# Reading a Binder Interface: TsaE

The target is the tRNA threonylcarbamoyladenosine biosynthesis protein TsaE from *Roseibacillus ishigakijimensis*, possibly one domain of it.

Target sequence: MEFQIFCPTAEKLVREAELFAQKLAPGSVVALVGGLGMGKTHWTKGVLSGLGSPEVVTSPTFSLLQEYSGGSLPVFHFDLYRLQHEAEVLNLGWDDYLEAGGVVVAEWADLFPDLFPPETIWLEIREKDGGREVRTRMQP

Starting binder design: SPRNRENLTKEEKKEFLKELYAHVQQDAIETEEFQEFRFARMREENAGDEEGLAEVEEKRKAFYEEQEQNKKEAKREYLQMMEEAENAQ

In silico complex, binder last:
């Protein structure tokens, strides 16, 4: 899966994430890269919406992990920012979530790139021209 | 390349944490504003339906109970991370 899109508004970002969600399957892993406030959580809101979930999505920055089960696939939303060691990610049950048959969405994924399977979809969200650019990356 | 948090000074790390917490707080505000719009729509759709209106209010109550727990947790974790950053060498 390869793309590069420009989103001039948060609404467009969420709509593009809804379209992206239609390509996800059981066991999909989405790794979100981008600085503070770039739209990683808005992208996740779009993914949940695109999977048909009625659930309210909030930033997992301090909670580390939020599970959503109301859509067509379960979504496991991680934020790895505050963790310092791979063992802490593993202690959250990372390997179990990778095998649970849902979609893993991880913010700040590039802090622990070796934990991510080869089929991981790496997305970078960055500021561009007053909006956001979302693009696939070949590696973390 | 990935951002290396180990190279941040104590003060840079604390400033980053403040910005991160401010983002979480702003997301909560926007989420509540969006959700209130949805509740208003649900009330309109259930106009004249006493049972339906009661259900909307129960959903609203549950939403804010969860929001308050999320805010308390976020604040607790923020303060813990600030303390850890202050005590780092």
């Amino acid at each position: 899966m390869e793309f590069q899109i420009f989103c001039p508004t948060a609404e467009k970002l969420v709509r593009e994430a809804e379209l992206f969600a239609q390509k996800l399957a059981p066991g999909s892993v989405v790794a979100l890269v981008g600085g503070l406030g770039m739209g990683k959580t808005h992208w996740t809101k779009g993914v949940l919406s695109g999977l048909g979930s009625p659930e309210v999505v909030t930033s997992p920055t301090f909670s580390l992990l939020q599970e959503y089960s109301g859509g067509s696939l379960p979504v496991f939303h991680f934020d790895l920012y505050r963790l310092q060691h791979e063992a802490e990610v593993l202690n959250l049950g990372w390997d179990d979530y990778l095998e649970a048959g849902g979609v893993v969405v991880a913010e700040w994924a590039d802090l622990f790139p070796d934990l991510f399977p080869p089929e991981t979809i790496w997305l970078e969200i960055r500021e561009k021209d007053g909006g956001r650019e979302v693009r696939t990356r070949m590696q973390p | 390349s990935p951002r290396n948090r180990e190279n941040l000074t104590k003060e840079e790390k604390k400033e980053f944490l403040k910005e991160l917490y401010a983002h979480v707080q702003q997301d909560a505000i926007e989420t509540e504003e969006f959700q209130e719009f949805r509740f208003a729509r649900m009330r309109e759709e259930n106009a004249g339906d006493e049972e339906g209106l009661a259900e909307v209010e129960e959903k609203r109550k549950a939403f804010y109970e969860e929001q308050e727990q999320n805010k308390k947790e976020a604040k607790r974790e923020y303060l813990q991370m600030m303390e850890e950053a202050e005590n780092a060498q």

Every structure and outcome below is computed, not measured, so laboratory results could differ.

## 1. Arg38→Gln + Gln67→Glu

Determine whether predicted binding rises when the starting design, the first parent sequence, takes Arg38→Gln on helix 1 and Gln67→Glu on helix 2.

No, it is predicted to fall. In the parent, binder Arg38 only grazes target Pro54, and binder Gln67 only grazes target Thr58. The model places neither new side chain reliably. Such slight contacts don't explain the loss, and the pair can't be separated here. The starting design remains the parent.

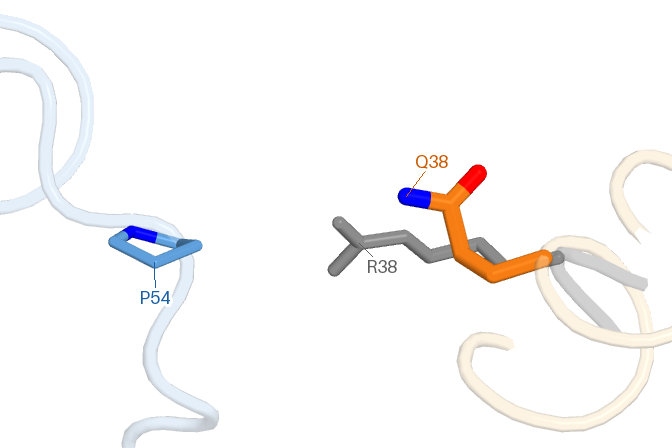
Arg38→Gln near target Pro54, with the variant laid onto the earlier design's pose; old side chain gray, new one orange, target residues blue. Dashes in these pictures mark polar contacts in a single prediction; a bond that most other predictions lack is treated as absent in the text.

## 2. Tyr78→Phe

Would Tyr78→Phe, on helix 2, hurt how this binder is predicted to stick to the target?

No, likely no real effect. Tyr78 rests against target Phe62, while Phe78 keeps no steady contact. Elsewhere, binder Tyr21 also leaves Phe62, and binder Asp27 gives up its salt bridge with target Lys45 and its hydrogen bond to the backbone of Ser59, bonding to the Ser59 side chain instead. These losses would suggest a weaker design, so the contacts don't explain the level result. The parent sequence stays.

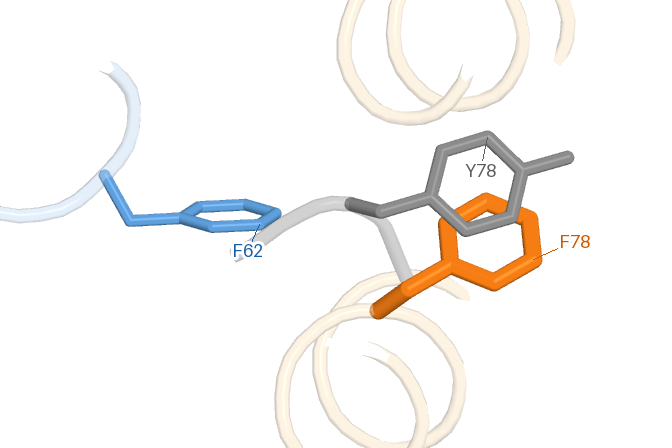
Tyr78→Phe on the binder, with target Phe62.

## 3. Glu77→Arg

Is the Glu77→Arg design, changed on helix 2, worth synthesizing if the goal is tighter predicted binding?

Probably not; predicted binding looks unchanged. Both Glu77 and Arg77 lie against target Phe62. The new positive charge sits near target Arg82, and binder Arg41 now comes close to target Arg15, another pairing of like charges. Perhaps the retained packing offsets this mild repulsion. The parent sequence is kept.

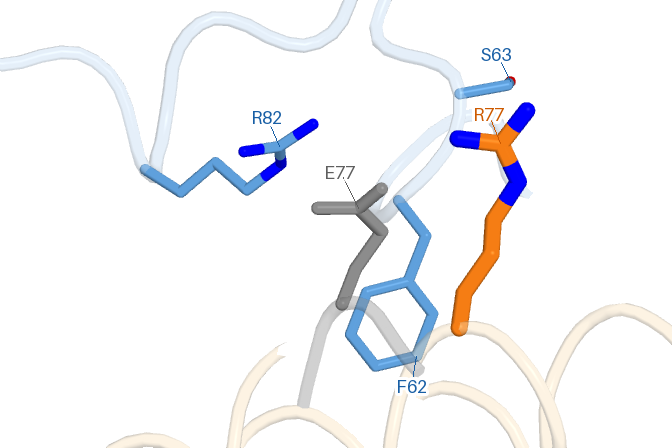
Glu77→Arg on the binder, with target Phe62, Ser63 and Arg82.

## 4. Glu66→Ile + Gln67→Glu

Does combining Glu66→Ile with Gln67→Glu, neighbors on helix 2, give this binder better predicted affinity than the parent sequence has?

Yes, better predicted affinity. Glu66 has no steady target contact, whereas Ile66 packs against target Thr58. Residue 67 goes from grazing Thr58 to packing on Thr58 and Ser59, with hydrogen bonds to both the backbone and side chain of Ser59. The whole pose shifts: binder His23 reaches target Tyr81 and Trp108, and Gln26 reaches Leu36, while Asp27 loses its salt bridge with Lys45. A nonpolar residue beside an acidic one may suit this threonine and serine edge, but the credit can't be divided between the two substitutions. This design becomes the parent.

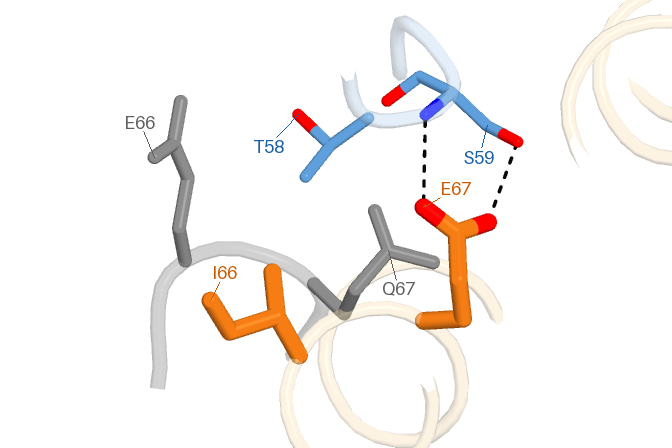
Gln67→Glu and Glu66→Ile on the binder, with target Thr58 and Ser59.

## 5. Arg38→Trp

Tell me if Arg38→Trp, on helix 1, compromises predicted binding.

Yes, binding is predicted to be severely compromised. In the new parent, Arg38 hydrogen-bonds to the backbone of target Ser53 and Glu55. Trp38 has no reliably modelled position. A likely reason is that a bulky, mostly nonpolar ring is a poor substitute for a polar chain here. The substitution is dropped.

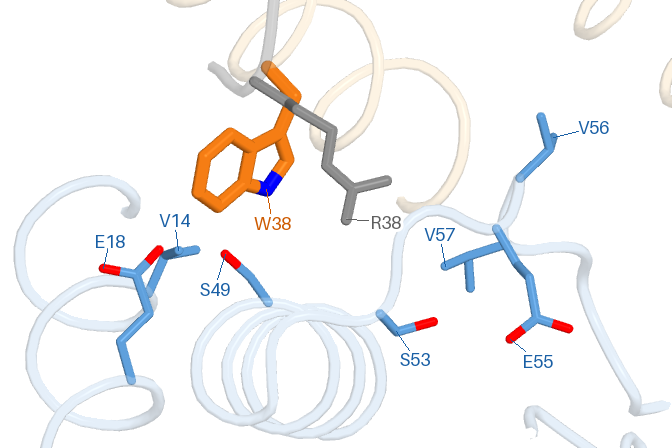
Arg38→Trp on the binder, with target Val14, Glu18, Ser49, Ser53, Glu55, Val56 and Val57.

## 6. Glu30→Gln + Phe37→Tyr

True or false: compared with the parent sequence, Glu30→Gln plus Phe37→Tyr, both on helix 1, changes predicted binding very little.

False; binding is predicted to deteriorate sharply. Glu30 packs on target Thr41 and His42 and hydrogen-bonds to their backbone. Phe37 packs on target Ala10, Glu11 and Val14. Neither replacement is placed reliably. Gln30 lacks the negative charge and Tyr37 adds a polar hydroxyl; either could matter, and this pair can't say which. The parent is unchanged.

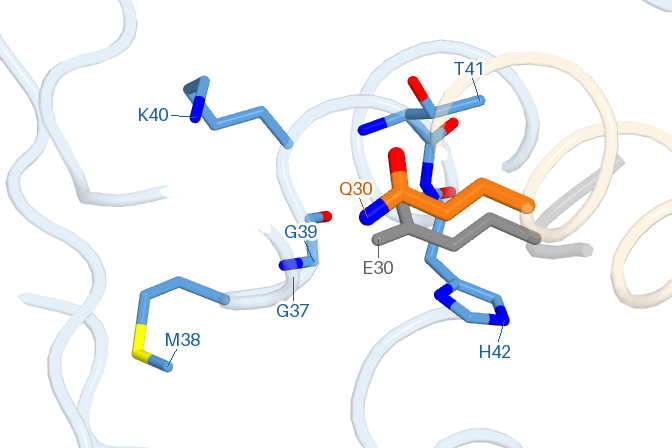
Glu30→Gln near target Gly37, Met38, Gly39, Lys40, Thr41 and His42, with the variant laid onto the earlier design's pose.

## 7. Glu30→Phe

Determine whether predicted binding rises after Glu30→Phe alone, on helix 1.

No, it is predicted to fall. Glu30 still starts with its packing on target Thr41 and His42 and its hydrogen bonds to their backbone; Phe30 has no dependable position. The probable reason is simple: a phenylalanine side chain cannot make those hydrogen bonds. Glu30 stays in the parent.

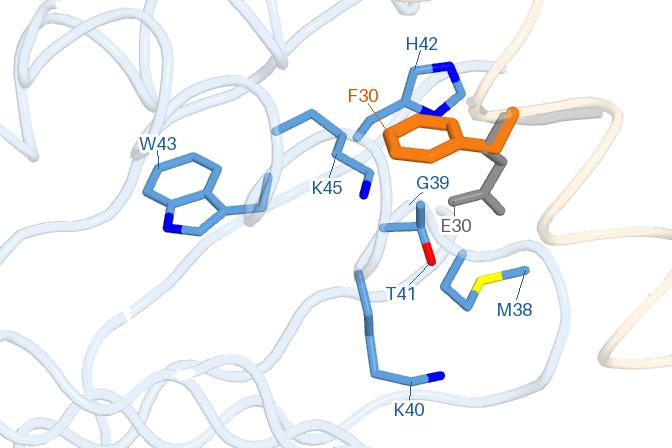
Glu30→Phe near target Met38, Gly39, Lys40, Thr41, His42, Trp43 and Lys45, with the variant laid onto the earlier design's pose.

## 8. Arg38→Phe

Would Arg38→Phe, on helix 1, hurt how this binder is predicted to stick to the target?

Yes, it's predicted to hurt. Arg38's hydrogen bonds to the backbone of target Ser53 and Glu55 disappear, and Phe38 merely skims Ser49. Binder Glu30 also loses its hydrogen bonds to the backbone of Thr41 and His42. New packing by His23 on Thr61, Glu30 on Gly37 and Phe34 on His42 apparently doesn't compensate. As with Trp, a nonpolar ring seems unsuited to this polar spot. The parent sequence stands.

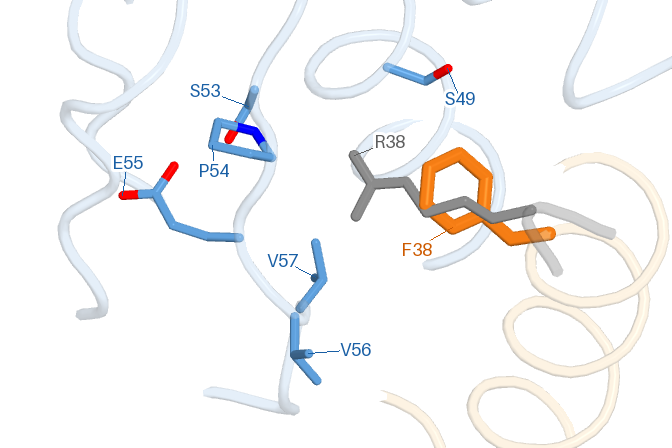
Arg38→Phe on the binder, with target Ser49, Ser53, Pro54, Glu55, Val56 and Val57.

## 9. Glu30→Arg

Is the Glu30→Arg design, changed on helix 1, worth synthesizing if the goal is tighter predicted binding?

No, it is predicted to bind much worse. Glu30's packing and hydrogen bonds at target Thr41 and His42 have no reliable replacement in the model. Arg is polar and long, but its charge is opposite to that of Glu, which may be what this site rejects. The parent keeps Glu30.

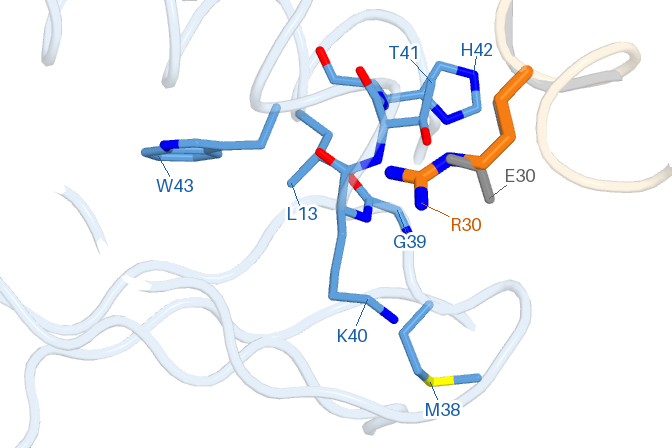
Glu30→Arg near target Leu13, Met38, Gly39, Lys40, Thr41, His42 and Trp43, with the variant laid onto the earlier design's pose.

## 10. Lys71→His

Does Lys71→His, on helix 2, give this binder better predicted affinity than the parent sequence has?

Yes, better predicted affinity. Yet neither Lys71 nor His71 holds a steady target contact, and the only other change is a loss: binder Glu67 stops packing on target Thr58. The contacts offer no explanation for the gain. This design is carried forward as the parent.

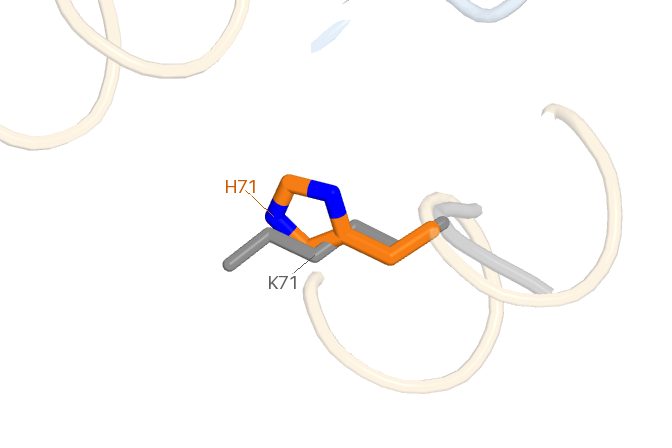
Lys71→His on the binder, with no target residue close enough to be drawn.

## 11. Glu19→Tyr

Tell me if Glu19→Tyr, on helix 1, compromises predicted binding.

Yes, binding is predicted to be badly compromised. Glu19 only brushes target Tyr81, while Tyr19 packs on both Leu36 and Tyr81. Meanwhile, binder Arg5 loses its hydrogen bond to the backbone of Arg82, its own backbone loses one to Gln84, and Glu30 loses one to His42. The added aromatic contact perhaps costs more in polar contacts than it returns. Glu19 remains.

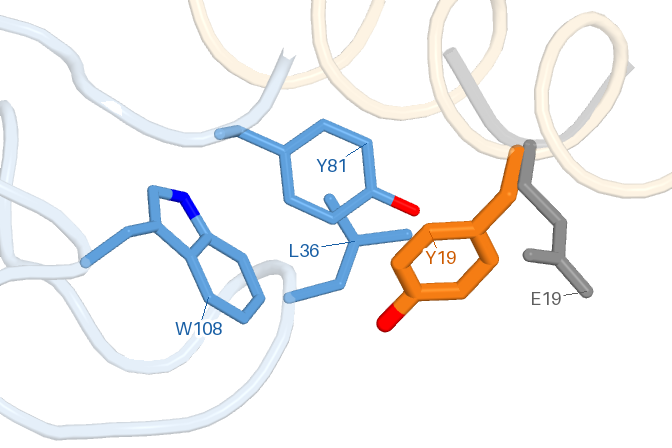
Glu19→Tyr on the binder, with target Leu36, Tyr81 and Trp108.

## 12. Glu6→Ala + Glu73→Asp

True or false: compared with the parent sequence, Glu6→Ala in the N-terminal loop plus Glu73→Asp on helix 2 changes predicted binding very little.

False; binding is predicted to deteriorate. Glu6 hydrogen-bonds to target His85, but Ala6 only grazes Gln84. Glu73 packs on target Thr61, but the shorter Asp73 has no steady contact. Alanine cannot supply the lost side-chain hydrogen bond, a plausible part of the cost, though the two substitutions remain unseparated. Neither is kept.

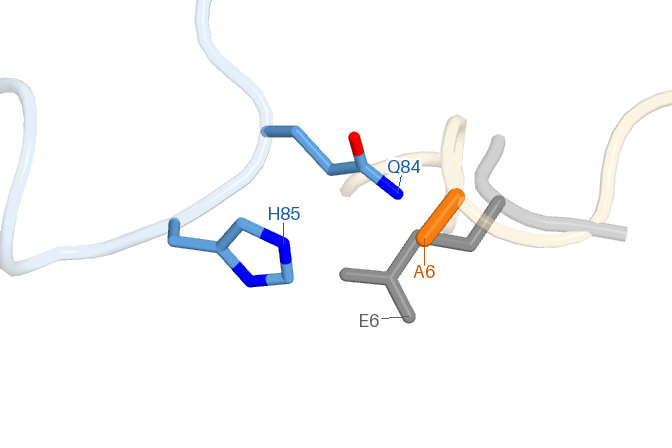
Glu6→Ala on the binder, with target Gln84 and His85.

## 13. Glu67→Asp

Determine whether predicted binding rises after Glu67→Asp, on helix 2.

Yes, it is predicted to rise. That is surprising locally: Glu67 packs on target Ser59 and hydrogen-bonds to its backbone and side chain, while Asp67, shorter but equally charged, has no steady contact. In the loop, binder Arg3 gains packing on Tyr81 and Glu6 on His85. Whether those gains account for the result is unclear. Asp67 joins the parent sequence.

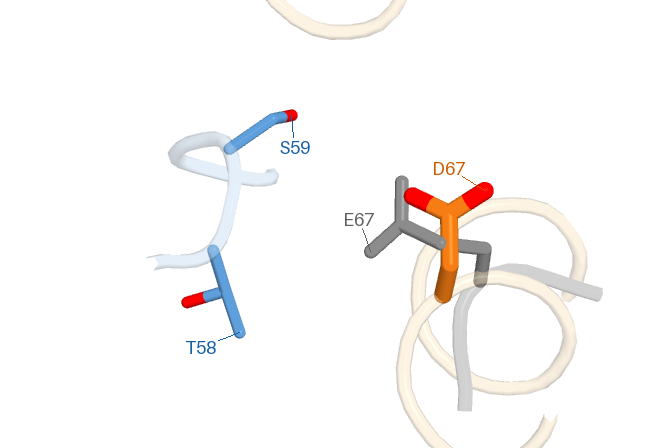
Glu67→Asp on the binder, with target Thr58 and Ser59.

## 14. Asn70→Gln

Would Asn70→Gln, on helix 2, hurt how this binder is predicted to stick to the target?

No, likely no real effect. Asn70 packs on target Thr61; Gln70 lightly touches Thr58, Ser59, Pro60 and Thr61 instead. Binder Arg3 also stops packing on Tyr81. Both side chains are uncharged amides, so the similar chemistry may explain the similar result. The parent retains Asn70.

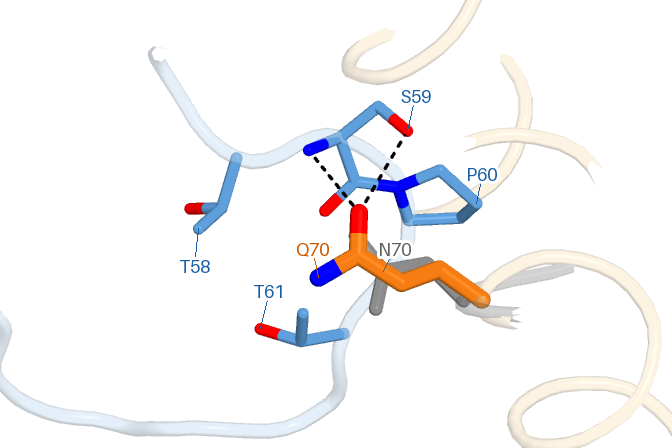
Asn70→Gln on the binder, with target Thr58, Ser59, Pro60 and Thr61.

## 15. Glu33→Met

Is the Glu33→Met design, changed on helix 1, worth synthesizing if the goal is tighter predicted binding?

No, it is predicted to bind much worse. Glu33 packs on target His42 and hydrogen-bonds to it. Met33 is not placed reliably, and its nonpolar side chain lacks the charge and hydrogen-bonding ability of Glu, a likely reason for the loss. Glu33 stays.

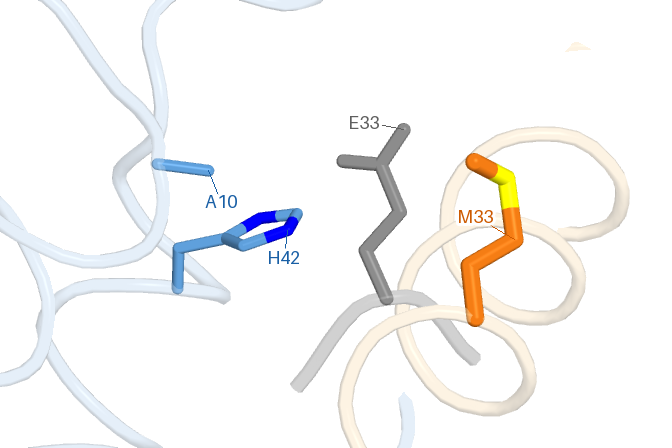
Glu33→Met on the binder, with target Ala10 and His42.

## 16. Arg38→Gln

Does Arg38→Gln alone, on helix 1, give this binder better predicted affinity than the parent sequence has?

Yes, better predicted affinity. In this parent, Arg38 only skims target Ser49, Ser53, Glu55 and Val57. Gln38 hydrogen-bonds to Arg15 and Ser49. Binder Val24 and Ala28 also gain packing on Pro60, and Ala28 on Ser59, while Arg3, Glu6 and Phe34 each lose a contact. A neutral polar chain may sit more easily than Arg beside Arg15. The same substitution belonged to a losing pair in the starting design, so background may matter. This design becomes the parent.

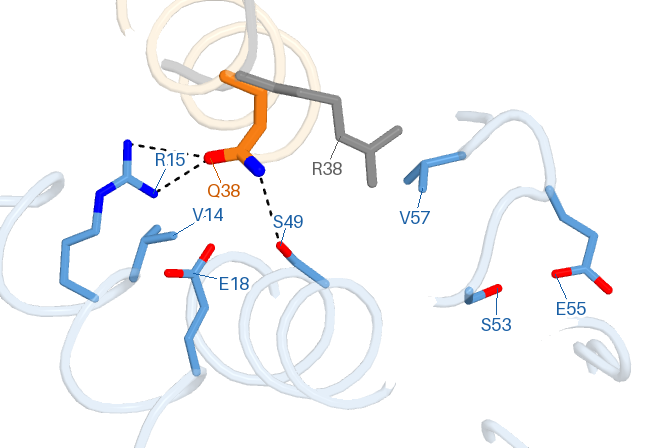
Arg38→Gln on the binder, with target Val14, Arg15, Glu18, Ser49, Ser53, Glu55 and Val57.

## 17. Pro2→Val

Tell me if Pro2→Val, in the N-terminal loop, compromises predicted binding.

Yes, binding is predicted to be badly compromised. Pro2 barely meets target Leu111, whereas Val2 packs on His85. Farther away, binder Ala28 and Thr31 lose their packing on Ser59, and Asp27 moves away from the like charge of Asp79. These mixed changes don't account for so large a drop. Pro2 is retained.

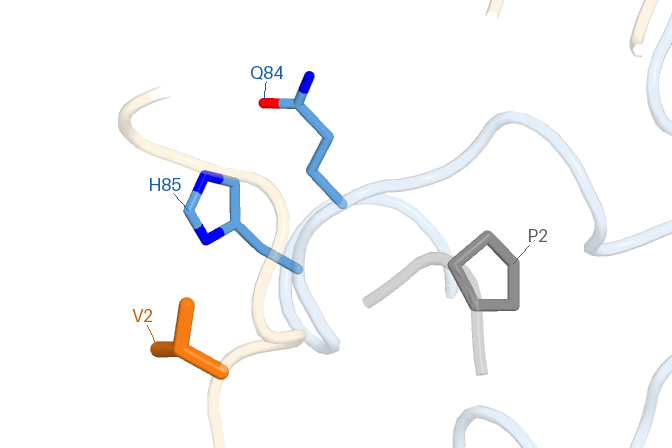
Pro2→Val near target Gln84 and His85, with the old binder laid onto the new pose.

## 18. Ala74→Glu

True or false: compared with the parent sequence, Ala74→Glu, on helix 2, changes predicted binding very little.

False; binding is predicted to deteriorate. Ala74 packs on target Pro60 and Phe62; Glu74 keeps only Phe62. Binder Val24 and Ala28 also lose Pro60, and Ala28 loses Ser59, though Asp27 gains a hydrogen bond to Ser59. A larger, charged side chain probably fits poorly against this largely nonpolar patch. Ala74 stays.

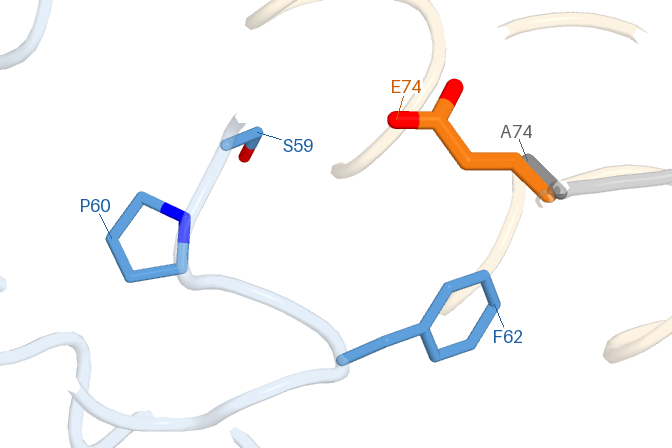
Ala74→Glu on the binder, with target Ser59, Pro60 and Phe62.

## The best design

The best design overall is the one that gained Arg38→Gln on its own. It also carries Glu66→Ile, Gln67→Asp and Lys71→His, and is predicted to bind far better than the starting design.

Final binder design: SPRNRENLTKEEKKEFLKELYAHVQQDAIETEEFQEFQFARMREENAGDEEGLAEVEEKRKAFYEIDEQNHKEAKREYLQMMEEAENAQ

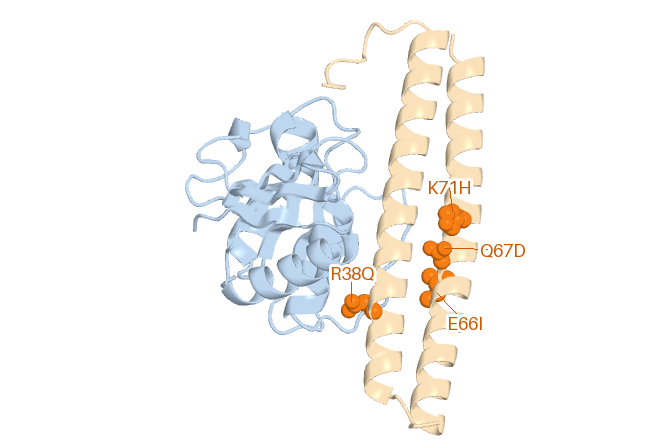
The whole final complex, target pale blue and binder pale orange, with the side chains that differ from the start as orange spheres.

## What this target wants from a binder

The predictions favor acidic side chains on helix 1 facing target Thr41 and His42. Glu30 and Glu33 hydrogen-bond there, and every design that replaces either one loses, although Glu30→Gln was tried only alongside Phe37→Tyr. Phe37 packs on Ala10, Glu11 and Val14; a nonpolar ring looks sensible there, but it was never tested alone.

Around target Pro60 and Phe62, they favor a compact, mostly nonpolar surface: Leu20, Tyr21, Val24, Ala28, Ala74, Tyr78 and Met81. Position 74 should stay small and uncharged, while positions 70, 77 and 78 tolerate the changes tried.

Position 38, near Arg15 and Ser49, favors a neutral polar chain in the later background; Trp and Phe both lose. On helix 2, Ile66 came in together with an acidic residue 67, so its own value is unproven. Asp67 then improves on Glu67, and His71 on Lys71, for reasons the contacts don't settle.

In the N-terminal loop, keep Pro2, and keep Arg5 and Glu6 near Arg82, Gln84 and His85, though Glu6 was tested only within a pair. Avoid swapping the helix 1 glutamates for nonpolar or positively charged residues, and don't assume that added aromatic contact helps: Tyr19 gains packing and still loses.